# Binder design review: a DUF7684 family protein from Mucilaginibacter

Target sequence, which may be one domain of the protein: MEELGVINNRKLSYQKYATDINWEQAPPNSNWVAVVVVNDSNRSVLRELSNKLINSNACYVCCAGLQSELLHDMIDDEIVFREVDIENSHLPPFDIITTWDTNIDDALWYAVFTAKHDTEIIDVVVCSDTTNLDIEERVRILKEPIK

Starting design, a 94-residue minibinder: SPPITLHDVKSAFRRFLRVVFEQAPEGFDEEEFDEEFEELKEILLEYVNPENKEEAEELLEEFKDVAMKVVKGEASREELKYHFVRNMAVAYRR

The site is a largely acidic, helical stretch of the target, running from D73 into a loop that carries D85 and E87. Target V80, F81 and V84 form a hydrophobic patch within it, and R47 sits on a helix nearby. All structures and binding effects described here are computed, not measured.

From binder helix 1, L17, R18 and F21 lie against the patch, while K10 and R14 form salt bridges with target D76 and E83. From binder helix 4, F84 covers the patch, R77 and K81 pair with target carboxylates, and M88 and Y92 rest on target D77. Each candidate is made from, and compared with, the best design so far, called the reference. Swaps always refer to the binder.

## 1. K81A + M88K

K81A + M88K is a much poorer predicted binder than the starting design. In the reference, binder K81 pairs with target E78 and lies against target F81, while binder M88 rests on target D77. Alanine has neither lysine's charge nor its reach, which may matter, but the candidate has no reliable pose and either swap could be responsible.

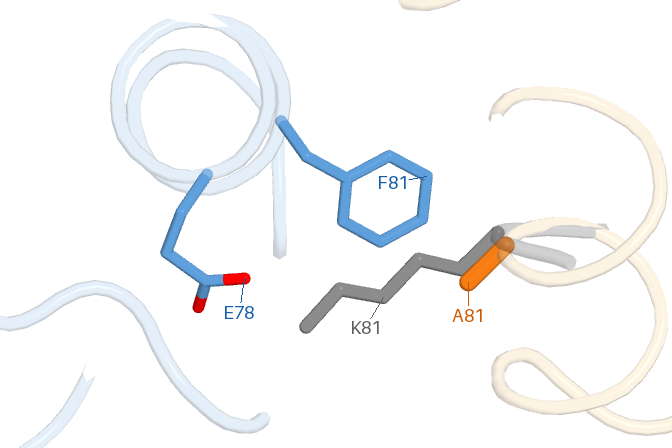
K81A near target E78 and F81, overlaid on the reference pose, with the old side chain gray, the new one orange and target residues blue. The close-ups each come from a single predicted structure, whose polar contacts are dashed; the text goes by what most predictions agree on, which may be fewer bonds.

## 2. R18F

R18F gives a poorer predicted binder. The new ring touches target V84, as the arginine did, and binder F84 loses contact with target F81. Phenylalanine gains no new partner, and giving up a positive charge near an acidic surface plausibly costs something, although binder R18 has no salt bridge to the target.

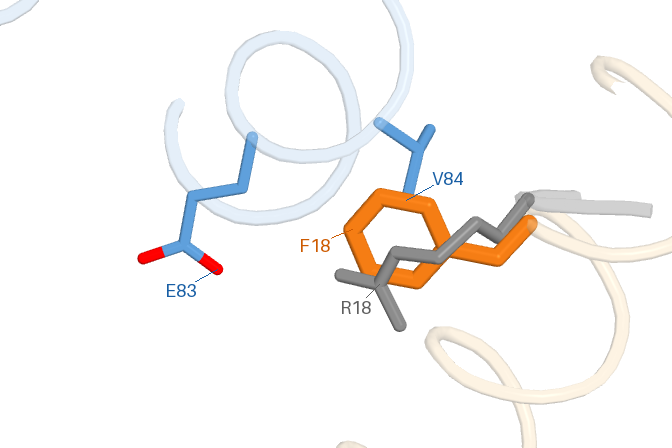
R18F beside target E83 and V84.

## 3. R18M + M88Q

With R18M + M88Q, the candidate is a far poorer predicted binder. The swaps replace side chains that touch target V84 and D77, respectively, and the model cannot place the result with confidence. Binder R18 is again replaced in a weaker candidate, but its share of the loss is unknown.

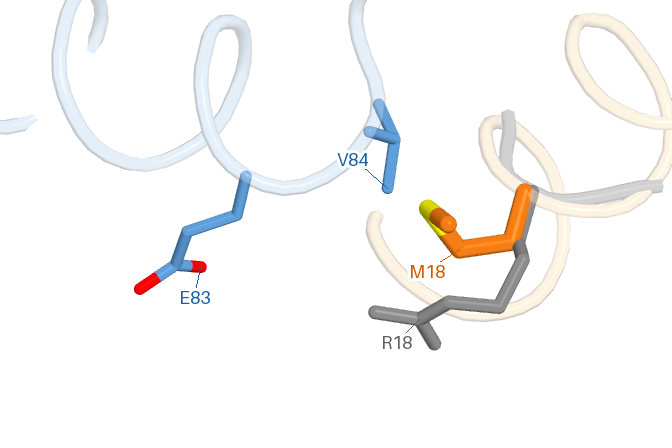
R18M overlaid on the reference pose, with target E83 and V84.

## 4. L17F + Y92Q

L17F + Y92Q is also a much poorer predicted binder. Binder F17 keeps leucine's partners, target F81 and V84, though binder R18 comes off target V84. Binder Q92 only grazes target D73 and D77, where tyrosine lay against both and hydrogen-bonded to D77. That lost bond is a possible cause, as is extra bulk on the patch.

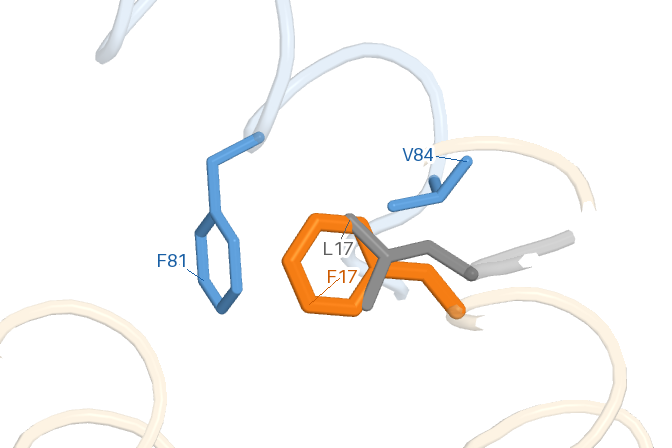
L17F against target F81 and V84.

## 5. R77Q + F84L

Combining R77Q + F84L produces a far poorer predicted binder. No dependable pose emerges. In the reference, binder R77 forms salt bridges with target D85 and E87, and binder F84 spans target D77, V80 and F81. Glutamine removes the charge and leucine offers less surface than the ring, so both ionic and hydrophobic contacts are at risk.

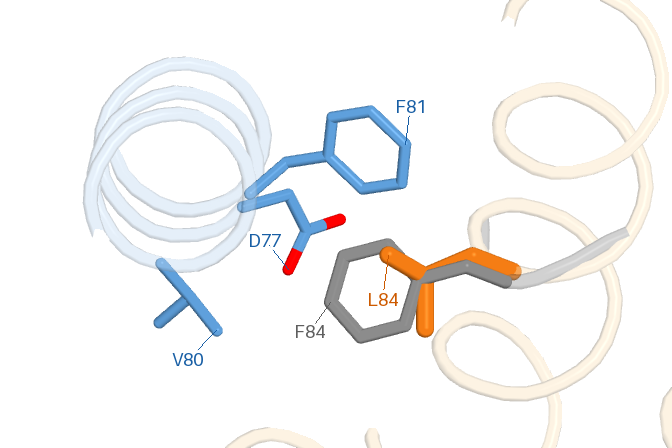
F84L overlaid on the reference pose, with target D77, V80 and F81.

## 6. L17M + R77M

L17M + R77M is neither a better nor a poorer predicted binder, and the reference stays. Binder M17 keeps contact with target F81 and V84. Binder M77 trades the salt bridges to target D85 and E87 for contact with target F81, which binder F84 no longer touches. Those bridges therefore seem replaceable. This casts suspicion on F84L in candidate 5, though glutamine may simply compensate less well than methionine.

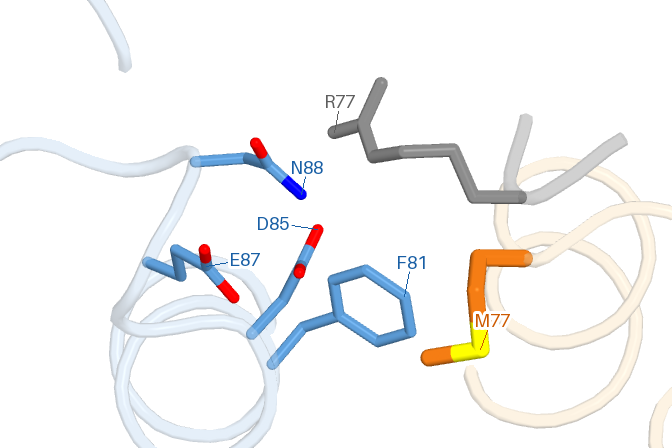
R77M with target F81, D85, E87 and N88.

## 7. R14N + L17Q

R14N + L17Q makes a much poorer predicted binder. Its position on the target is too uncertain to read contacts from. Asparagine cannot reproduce binder R14's salt bridge with target E83, and glutamine puts a polar amide where leucine met target F81 and V84. Both look unfavorable, but their effects cannot be separated.

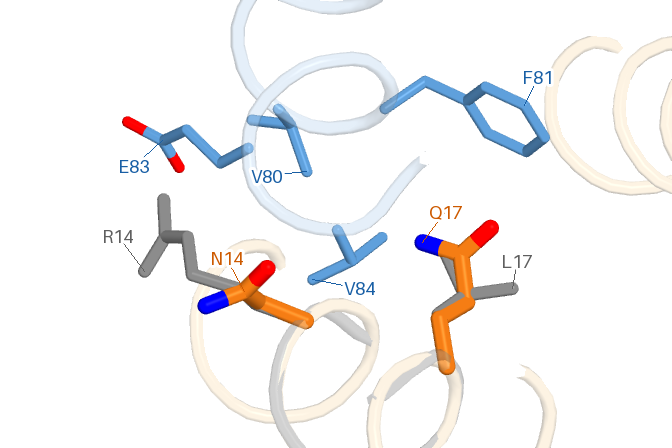
R14N + L17Q overlaid on the reference pose, with target V80, F81, E83 and V84.

## 8. Y82E + M88R

The Y82E + M88R candidate is a poorer predicted binder. Binder position 82 has no consistent target contact before or after. Binder R88 forms salt bridges with target D73 and D77, but binder Y92 loses its contact with D73 and its hydrogen bond to D77, and binder F84 leaves target F81. The arginine may be competing with its neighbor for the same carboxylates, so new salt bridges need not be a net gain.

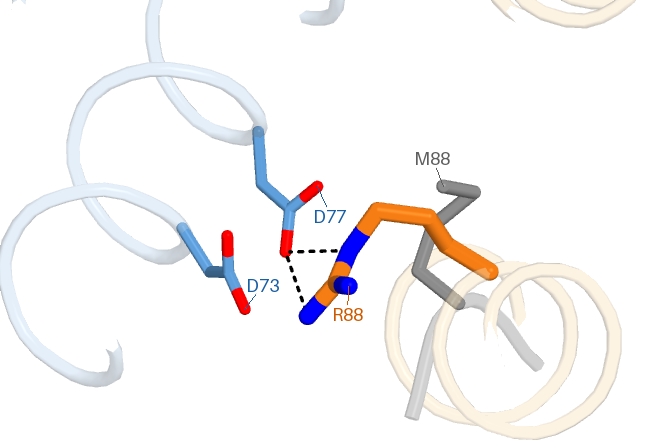
M88R with target D73 and D77.

## 9. H7E

H7E is a better predicted binder and becomes the reference. Neither histidine nor glutamate at this helix 1 position holds a steady contact with the target, so the contacts do not explain the gain. Glutamate near the start of a helix can stabilize it, which is one untested possibility.

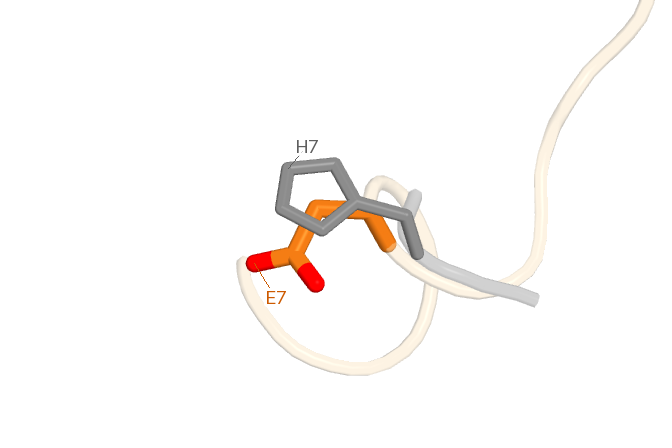
H7E, with no target residue close enough to draw.

## 10. R14V + F21E

Against the new reference, R14V + F21E is a far poorer predicted binder. Binder R14 lay along target V80, E83 and V84 and paired with E83, whereas valine scarcely reaches them. Binder E21 touches target I86 in place of the ring's partners, target F81, V84 and D85, and binder R77 loses target E87. Less coverage of the patch and added negative charge beside an acidic loop probably both hurt.

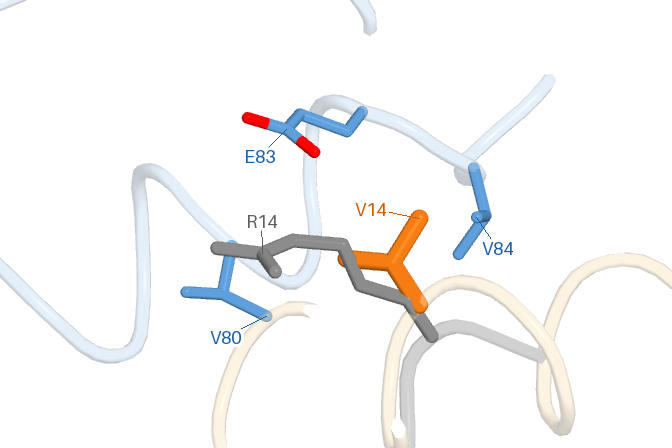
R14V with target V80, E83 and V84.

## 11. P25K + Y92H

P25K + Y92H yields a better predicted binder, and both swaps join H7E in the reference. Binder H92 still touches target D73 and hydrogen-bonds to target D77, despite packing less against the latter. Binder K25, like the proline, has no steady partner. Elsewhere, binder F21 gains target I86, and binder R77 packs against target F81 and D85. Replacing proline might let the end of helix 1 settle differently, but neither swap can be credited alone.

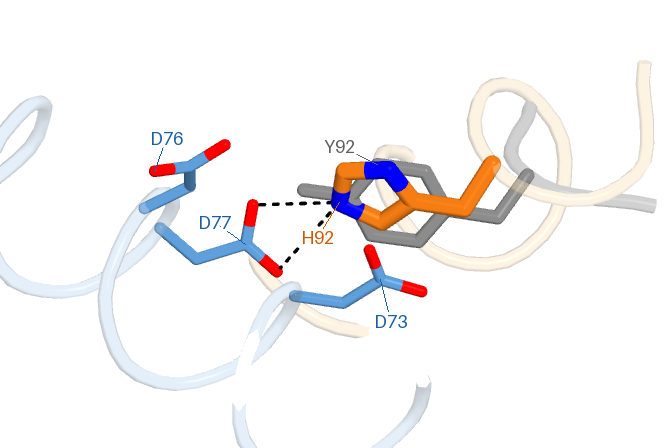
Y92H with target D73, D76 and D77.

## 12. L17H + H92R

With L17H + H92R, the design is a poorer predicted binder. Binder R92 replaces histidine's hydrogen bond with salt bridges to target D73, D76 and D77. Binder H17 still meets target F81 and V84, while binder R77 loses target F81. A polar ring on the hydrophobic patch may outweigh the new ion pairs, or those pairs may be worth little once the cost of shedding water is paid.

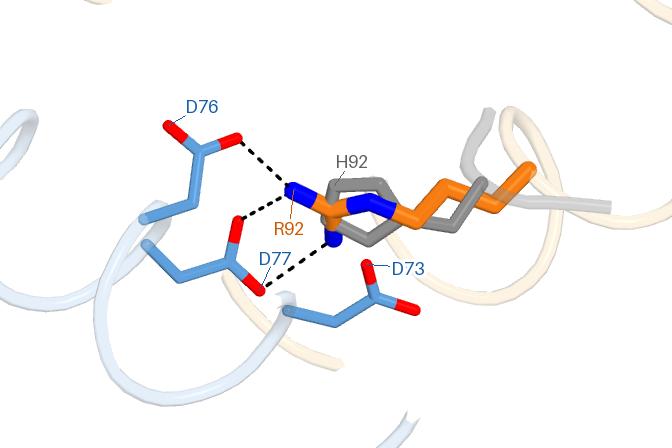
H92R with target D73, D76 and D77.

## 13. D34N

D34N is about as good a predicted binder as the reference and is not kept. This helix 2 position has no stable target contact with either side chain. Binder F21 picks up target D85, but removing a negative charge here brings no evident benefit.

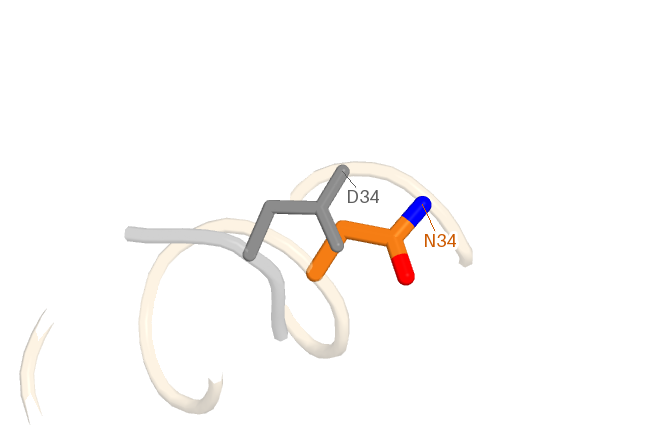
D34N, with no target residue within drawing range.

## 14. Y82D

Y82D leaves predicted binding essentially unchanged, so the reference stands. Like the tyrosine, binder D82 finds no lasting partner. Binder R14 gains target V80 and binder F21 gains target D85, without a clear effect on the outcome.

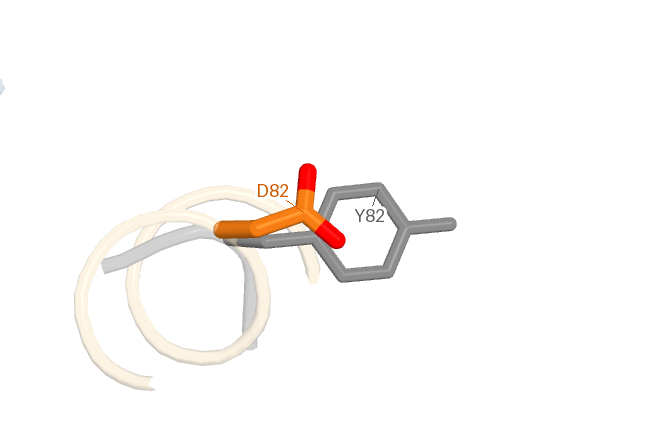
Y82D, with no target residue near enough to show.

## 15. Y82D + V85M

Y82D + V85M is a better predicted binder, and both swaps are carried forward. Binder V85 hardly reached target D77, whereas the longer methionine lies against both D77 and target M74. Binder D82 now forms a salt bridge with target R47, and binder K25 forms one with target E87. Other packing shifts: binder R14 moves from target E83 toward V80, binder F21 moves from target I86 to D85, and binder R77 leaves target F81.

Since Y82D alone changes little, V85M makes the difference in this background, probably by filling space that valine leaves open. Whether it needs the aspartate is untested.

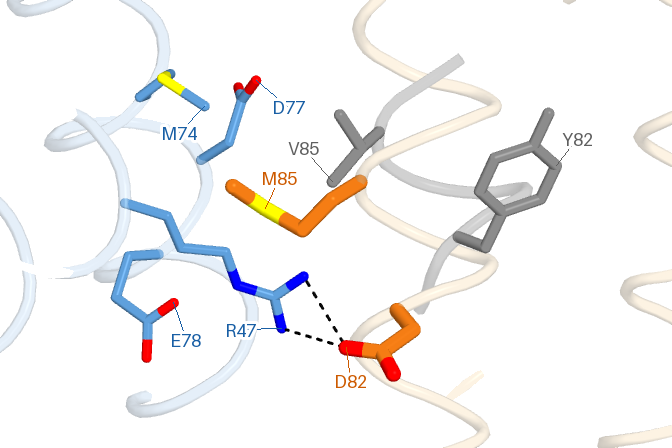
Y82D + V85M with target R47, M74, D77 and E78.

## 16. H92I

H92I is a poorer predicted binder. Isoleucine keeps contact with target D73 but loses histidine's packing and hydrogen bond with target D77. Among several shifts elsewhere, binder K25 loses its salt bridge with target E87. This lone swap suggests that binder position 92 benefits from a hydrogen-bond donor, which a hydrocarbon side chain cannot supply.

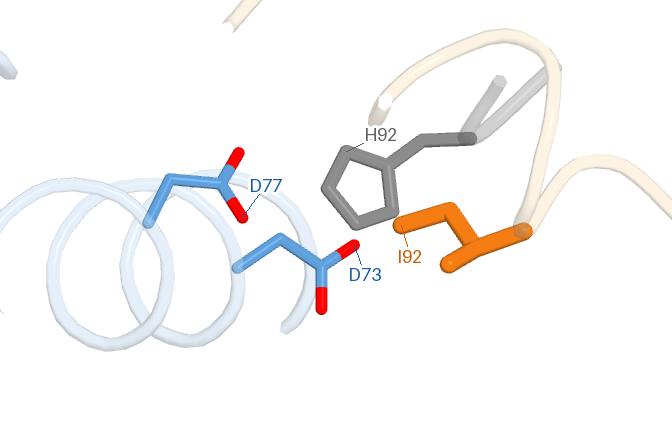
H92I with target D73 and D77.

## 17. L17M + H92V

L17M + H92V likewise gives a poorer predicted binder. Binder M17 retains target F81 and V84, but binder V92 only brushes target D73 and has no bond to D77. The salt bridges from binder K25 to target E87 and from binder E78 to target R47 also disappear. Given candidates 6 and 16, losing the histidine is the likelier cause.

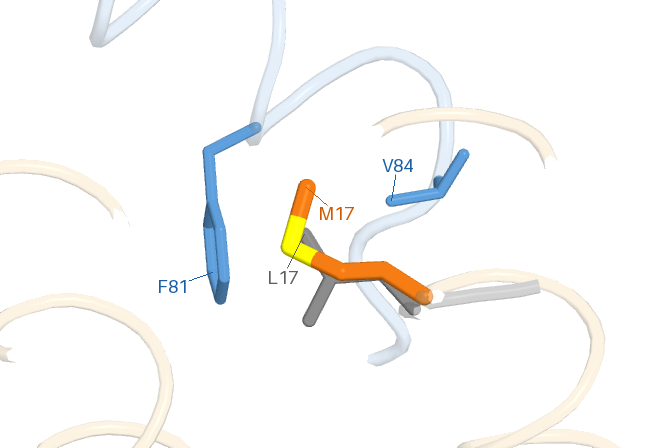
L17M against target F81 and V84.

## 18. K81R

K81R is a comparable predicted binder and does not replace the reference. Arginine preserves lysine's salt bridge with target E78 and its packing on target E78 and F81. It adds a hydrogen bond to target N51, and now sits near the like charge of target R47 rather than target R82. Either long, positive side chain appears to suit this position.

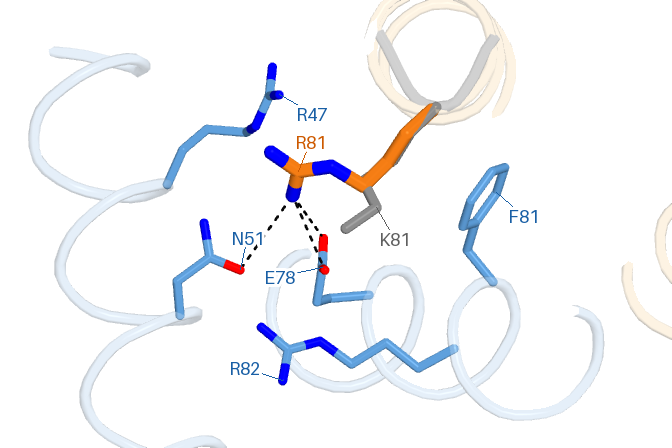
K81R with target R47, N51, E78, F81 and R82.

## The final design

Candidate 15 is the best overall, carrying H7E + P25K + Y82D + V85M + Y92H. It is a far better predicted binder than the starting design, and its interface is modelled with confidence.

Final sequence: SPPITLEDVKSAFRRFLRVVFEQAKEGFDEEEFDEEFEELKEILLEYVNPENKEEAEELLEEFKDVAMKVVKGEASREELKDHFMRNMAVAHRR

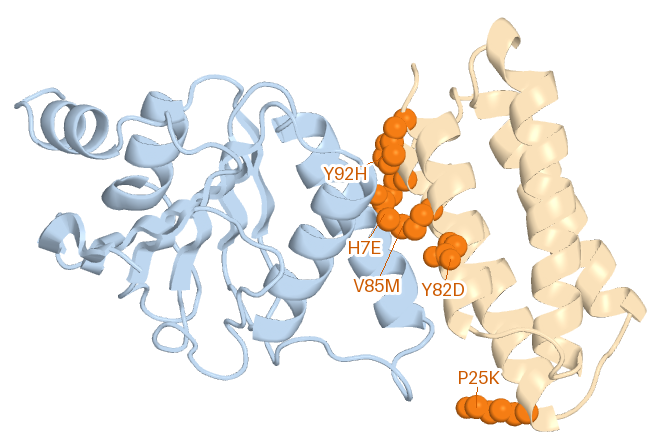
The final complex, with the target pale blue, the binder pale orange and side chains that differ from the start as orange spheres.

## What this target wants

The predictions favor hydrophobic coverage of target V80, F81 and V84, supplied by binder L17, F21 and F84, with methionine apparently tolerated at 17. On helix 4, they favor binder M85 reaching target M74 and D77, M88 beside it, and a donor at 92 that can hydrogen-bond to target D77, as histidine and tyrosine do.

Around that core, the favored design matches charges locally. Binder R14, K25, R77 and K81 pair with target E83, E87, D85 and E78, respectively, while binder E78 and D82 face target R47. Binder position 81 also accepts arginine, and the charge at 77 seems negotiable. Binder R18 is worth keeping, as is E7, whose predicted benefit remains unexplained.

The predictions argue against aliphatic side chains at binder position 92 and phenylalanine at 18. Polar residues at 17 or 21, short ones at 14, a smaller one at 84 and replacements for M88 also fare badly, though only paired swaps test them. Extra salt bridges to the target's aspartates are no guarantee of better predicted binding, so check what each new contact displaces.